Side-chain replacements in a minibinder against Slr2117

A phenylalanine projects from a loop of Slr2117, a Synechocystis protein, beside a tyrosine-bearing helix and a β-strand. A 64-residue minibinder is modelled across this site. All structures and changes in binding described here come from computation, not measurement.

Target sequence: MLITKQLFLSIKSKVKFYLWYLKYALKLASFKNIHQGEDCFIIGNGPSLNKMDLAKLNQYYTFGLNKIYLIFERVDLSLSYYVTVNRLVIEQCQNEIQNFRCPCFLEFTKSKDIIPFKENIYRLATTGRPYMFQTDITQKICEGNTVTYVAMQLAYYMGFKRVFLIGVDHNFKYSGNPNES

Starting binder: MRKLKLEKVDDEDLIIYEIIDEDDDGKVVLRIEIDKDGNKVIEWGDFSDEEVKDVFNKNFDILI

Structure prediction before any mutation:
Amino acid sequence: MLITKQLFLSIKSKVKFYLWYLKYALKLASFKNIHQGEDCFIIGNGPSLNKMDLAKLNQYYTFGLNKIYLIFERVDLSLSYYVTVNRLVIEQCQNEIQNFRCPCFLEFTKSKDIIPFKENIYRLATTGRPYMFQTDITQKICEGNTVTYVAMQLAYYMGFKRVFLIGVDHNFKYSGNPNES
Amino acid sequence: MRKLKLEKVDDEDLIIYEIIDEDDDGKVVLRIEIDKDGNKVIEWGDFSDEEVKDVFNKNFDILI
């Protein structure tokens, strides 16, 4: 009886994953190694960004995270990619997310009933299991404890050789006000 | 198996972390540079290697 229930739940989980895979994973696979050997910036939302000339990043490939759109009031920056996997961000920022023209990578279950289909919306399958870096985004990506970790997995899959992290909250020290930058 | 080591190199201007393969003459398989403002550069080696990923994941809070 216990073995039968576990087998049934395992089959159900596999069917759910394969249905997601058939619908969304082929679109994700189109990103494999399209930037092989190139450099990118992953742009967090930390206050240290206030000291930087962010408009210069338009010369580079960029990933914007979560509420990055807040800087657009003061900076003319066009992102290459947008990433969020946080339900609260998706709920609060749904209109701003829909205004992006670049590819937007959103967690599937948190976004499917909030963000309607658009050709630039890509739906990630994620897992809450910590600290297993996934090198193939057509499988479940580890969310880790930060959207930066998700963006790093995307950048690796796209073939970026060097990843520059700026404005990233890296250990919660001085997370209150690190403006001394 | 492999003797992978996380090595830290302090410099006045940079903190450098390297994952080194001691069984392959100290080959650097992943490198992270951190400047005084906390900006980071990550240069990937062959990150499909499960042992390299394990070292990275176990030290993520220090590295990132």

Residues numbered above 64 belong to the target, and lower numbers to the binder unless marked otherwise. The binder's fourth strand pairs with the target's K161–L165 segment, while its helix lies against the loop phenylalanine, F133, and against Y149 and M152. Each trial modifies the current lead, initially the starting binder.

Trial 1. N39Y, applied to this binder, yields a looser predicted binder of the target. Asparagine and tyrosine both touch I166 from the fourth strand, so the ring finds no new partner. The pose shifts: F47 leaves F133 and Y156, and S48 loses its hydrogen bond to Y156, which D49 and V52 now contact. The added bulk may disturb the binder's seating.

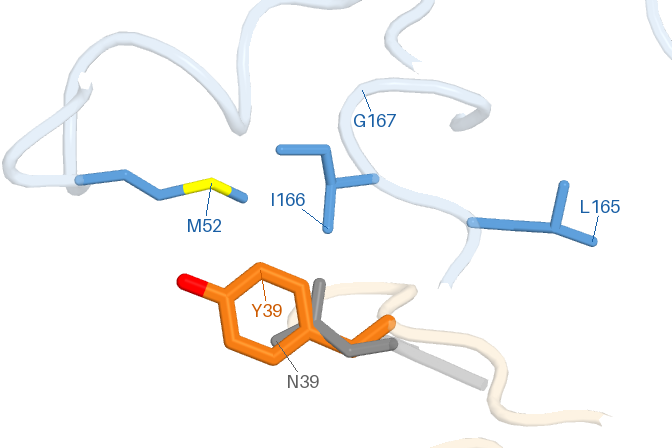
N39Y near target L165, I166 and G167, with the old side chain gray, the new one orange and target residues blue. Dashes in these pictures mark polar contacts in a single prediction; a bond that most other predictions lack is treated as absent in the text.

Trial 2. Checked in silico, I42R, E43Q, W44Y and N57I together look like a large downgrade. No reliable pose emerges. In the lead, I42 rests against M152 and L165, E43 forms a salt bridge with K161, W44 reaches F133, M152 and Y156, and N57 hydrogen-bonds to Y149. Arginine among nonpolar neighbours is a plausible cost, but no replacement is isolated.

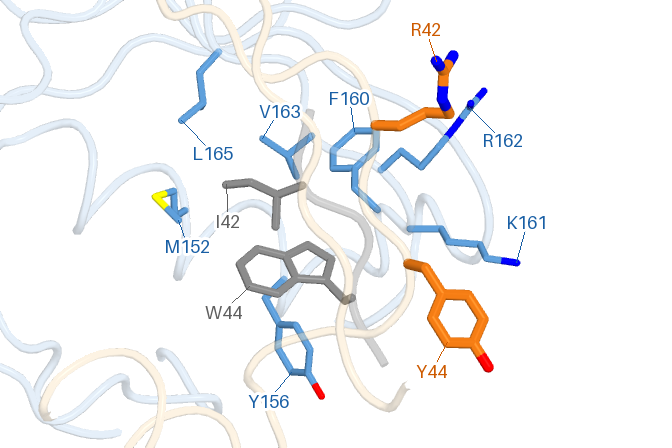
W44Y and I42R, overlaid on the earlier pose, near target M152, Y156, V163 and L165.

Trial 3. What D37S and E43K do to predicted binding is weaken it sharply. The model cannot place this variant with confidence. Loop residue D37 only grazes target K51, whereas E43 lies against K161 and R162. Lysine there would turn attraction into repulsion, although D37S may also contribute.

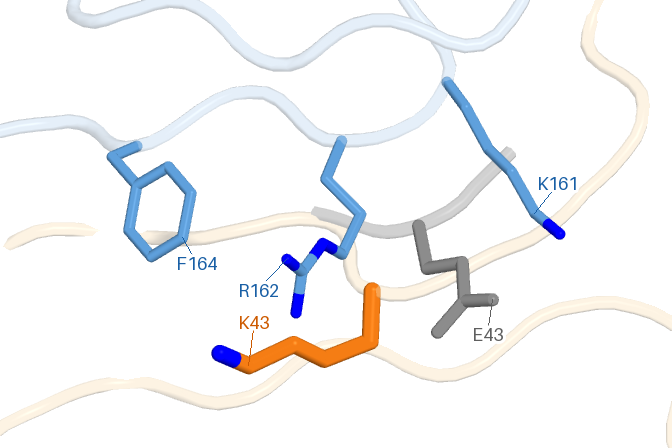
E43K, overlaid on the earlier pose, near target K161, R162 and F164.

Trial 4. Following I42A, the target is expected to be bound far worse than by the current lead. The binder's placement becomes uncertain. I42 pairs its backbone with V163 and sets its side chain against M152 and L165. Alanine can form the same backbone bonds, so the likely costs are lost hydrophobic bulk and a weaker preference for strand geometry.

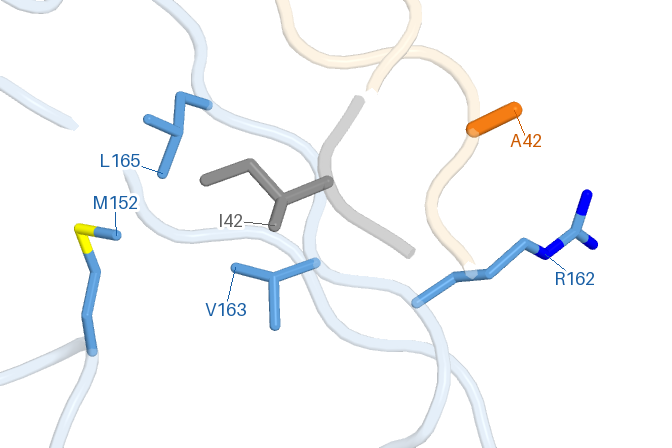
I42A, overlaid on the earlier pose, near target M152, V163 and L165.

Trial 5. W44I yields a tighter predicted binder and becomes the current lead. Isoleucine retains contact with M152, Y156 and V163 and the backbone pairing with K161, but gives up F133 and the hydrogen bond to F160's backbone. Elsewhere, D61 gains a hydrogen bond to Y131, and E43 no longer lies against K161. A compact, β-branched side chain may suit this strand position better despite its shorter reach.

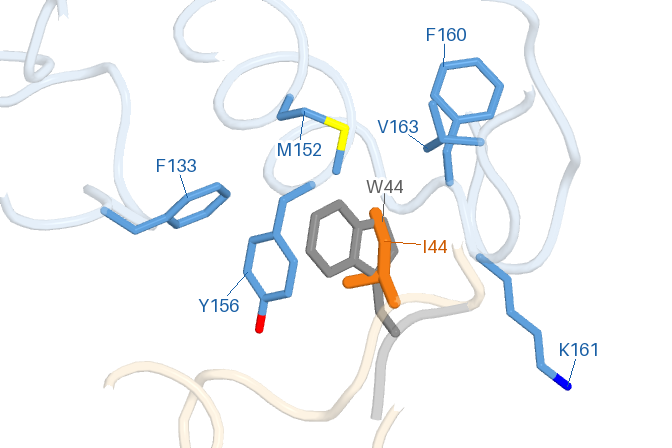
W44I near target F133, M152, Y156 and V163.

Trial 6. Evaluated computationally, K8R with L63V looks like a major downgrade. The complex has no dependable pose. Neither K8, in the first strand, nor L63, near the helix end, touches the target consistently in the lead, so contacts do not explain the result.

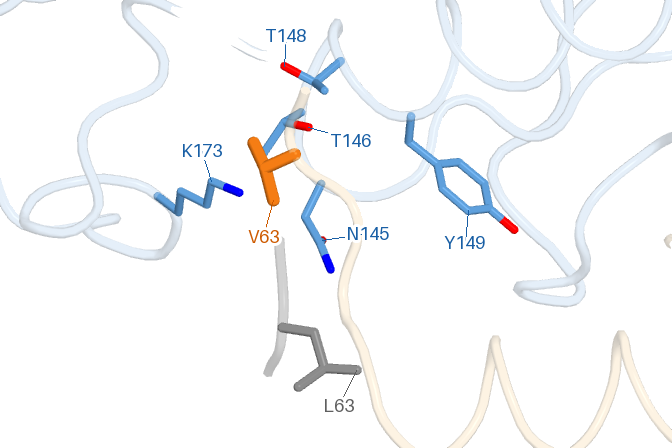
L63V, overlaid on the earlier pose, near target T146, T148 and Y149.

Trial 7. D37E, N39M, E43Q and F47R together greatly weaken predicted binding. Position 37 loses the lead's salt bridge with target K51, Q43 only brushes K161 and R162, and R47 lacks the phenylalanine's nonpolar contacts with F133 and Y156. The pose moves, and K53 leaves F133. M39 reaching F164 and D46 pairing with K161 apparently fail to compensate, though individual effects cannot be separated.

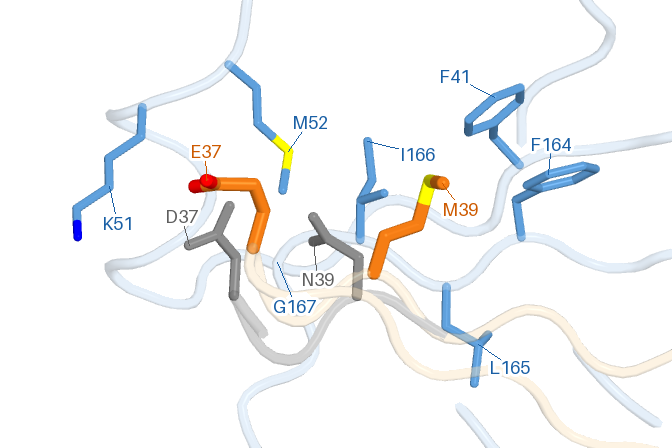
N39M and D37E near target K51, F164 and I166.

Trial 8. Following V41S, E43D, F47W and L63I, the target is expected to be bound far worse than by the current lead. S41 still meets F164 and adds R162, but the shorter D43 scarcely reaches K161 or R162. W47 keeps F133 and loses Y156, while I63 finds K173. The binder shifts, gaining contacts with F172 and Y174 as K53 loses F133 and N57 loses Y131. Loosening the helix from that loop may be the cost.

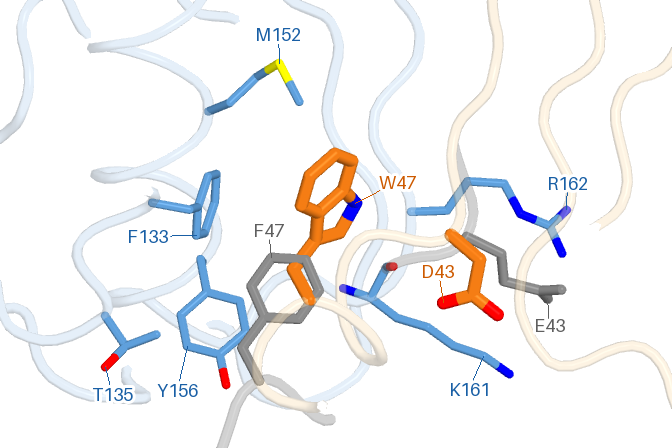
F47W and E43D near target F133, Y156, K161 and R162.

Trial 9. L63V, applied alone, yields a far looser predicted binder. Again no pose is trustworthy, so this replacement suffices to account for trial 6. L63 has no stable target contact, which suggests an effect within the binder. β-branched residues such as valine, and the isoleucine of trial 8, suit helices less well than leucine does.

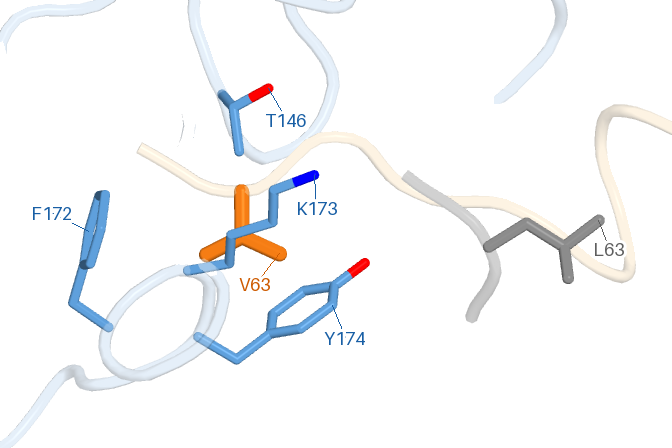
L63V, overlaid on the earlier pose, near target T146, F172 and K173.

Trial 10. Checked in silico, F60N with I64A looks like a wash, and the lead stays. Position 60 exchanges T148, Y149 and M152 for Y131, while the terminal residue moves from L165 to Y149. In the shifted pose, D49 and V52 engage Y156, and F47 leaves F133. The rearrangement may offset the removal of hydrophobic bulk.

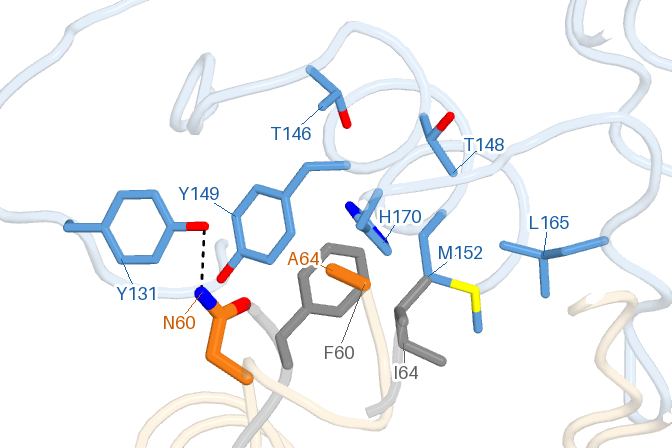
F60N and I64A near target Y131, Y149, M152 and L165.

Trial 11. What F56W does to predicted binding is weaken it. In the helix, tryptophan keeps the phenylalanine's contact with F133, extends to Y149 and M152, and hydrogen-bonds to Y149. However, K53 loses its hydrogen bond to F133's backbone, N57 loses its bond to Y149, and F60 leaves M152. The larger ring seems to gain at its neighbours' expense.

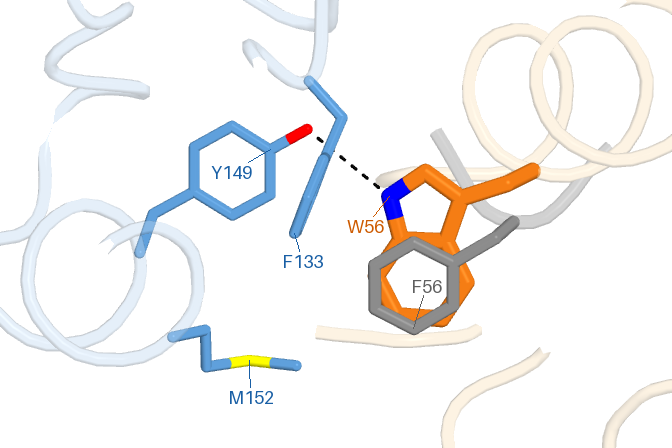
F56W near target F133, Y149 and M152.

Trial 12. Following V41A, I42T, F60Y and D61N, the target is expected to be bound far worse than by the current lead. No convincing pose is found. The replacements reduce the nonpolar surface facing F164, M152 and L165, add a hydroxyl near Y149, and neutralize the aspartate that bonds to Y131 and N145. I42T is a reasonable suspect given trial 4, but is not isolated.

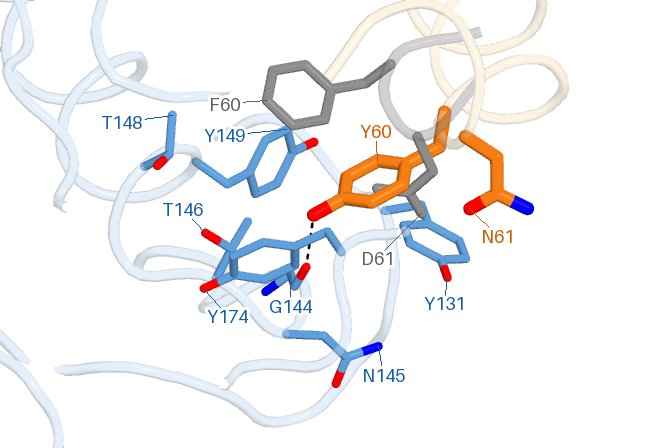
F60Y and D61N near target Y131, N145 and Y149.

Trial 13. K53P yields a far looser predicted binder. Its position on the target is unresolved. K53 leans on F133 and hydrogen-bonds to that residue's backbone. Proline removes this bond and, lacking an amide hydrogen, probably also distorts the helix where it meets the target.

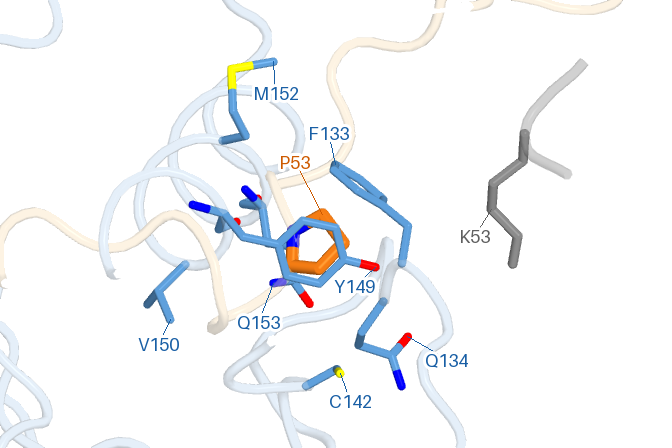
K53P, overlaid on the earlier pose, near target F133, Q134 and Y149.

Trial 14. Evaluated computationally, L6I, V41L, K53A and N59Y together look like an upgrade, and the variant becomes the current lead. L41 adds R162 to the valine's contact with F164. A53 still touches F133 without the lysine's hydrogen bond, which points to helix distortion as the main problem in trial 13. Positions 6 and 59 make no lasting target contact. Y17 and I34 reach F172, while F47 leaves F133. No single replacement can be credited.

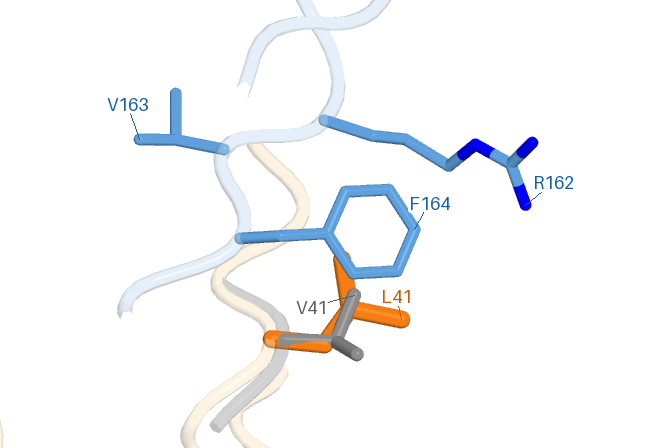
V41L near target R162, V163 and F164.

Trial 15. E7K and F47M together strengthen predicted binding, and both are carried forward. Position 7 has no regular target contact before or after, and methionine, like the phenylalanine in the current lead, only skims Y156. V52 gains F133, while Y17 and I34 leave F172. These contacts do not clearly explain the gain.

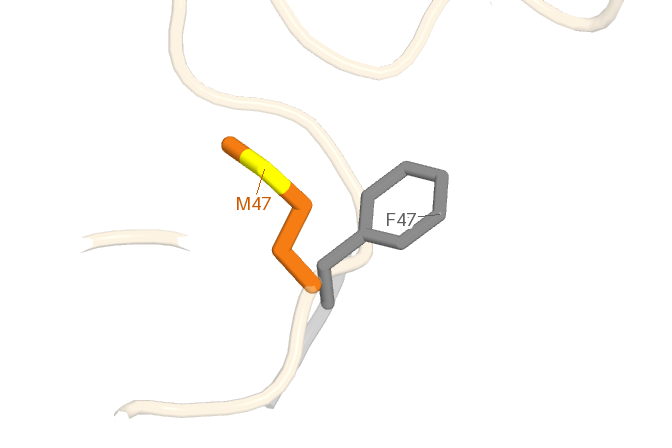
F47M, with no target residue close enough to be drawn.

The best design overall is that of trial 15, carrying L6I, E7K, V41L, W44I, F47M, K53A and N59Y. It is predicted to bind far better than the starting binder, with a confidently modelled interface.

Final binder: MRKLKIKKVDDEDLIIYEIIDEDDDGKVVLRIEIDKDGNKLIEIGDMSDEEVADVFNKYFDILI

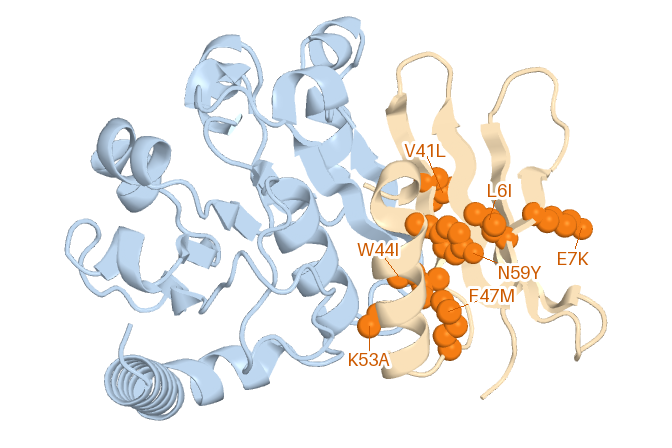
The final complex, with the target pale blue, the binder pale orange and side chains that differ from the start as orange spheres.

Against this target, the predictions favor a strand whose backbone at positions 40, 42 and 44 pairs with L165, V163 and K161. Position 42 needs a substantial hydrophobic side chain against L165, isoleucine outperforms tryptophan at 44 beside Y156, and leucine at 41 fits against R162 and F164. Glutamate at 43 and aspartate at 37 complement K161 and target K51. Every variant replacing either fares far worse, though always alongside other replacements.

The predictions also favor an intact helix presenting V52, A53 and F56 to F133, with F56 extending to Y149 and M152, and D49 and N57 supplying hydrogen bonds to Y156 and F133's backbone. F60 and I64 cover Y149 but tolerate joint replacement by smaller residues. The choices to avoid are tyrosine at 39, alanine at 42, proline at 53, tryptophan at 56 and valine at 63, the last despite lying outside the direct interface.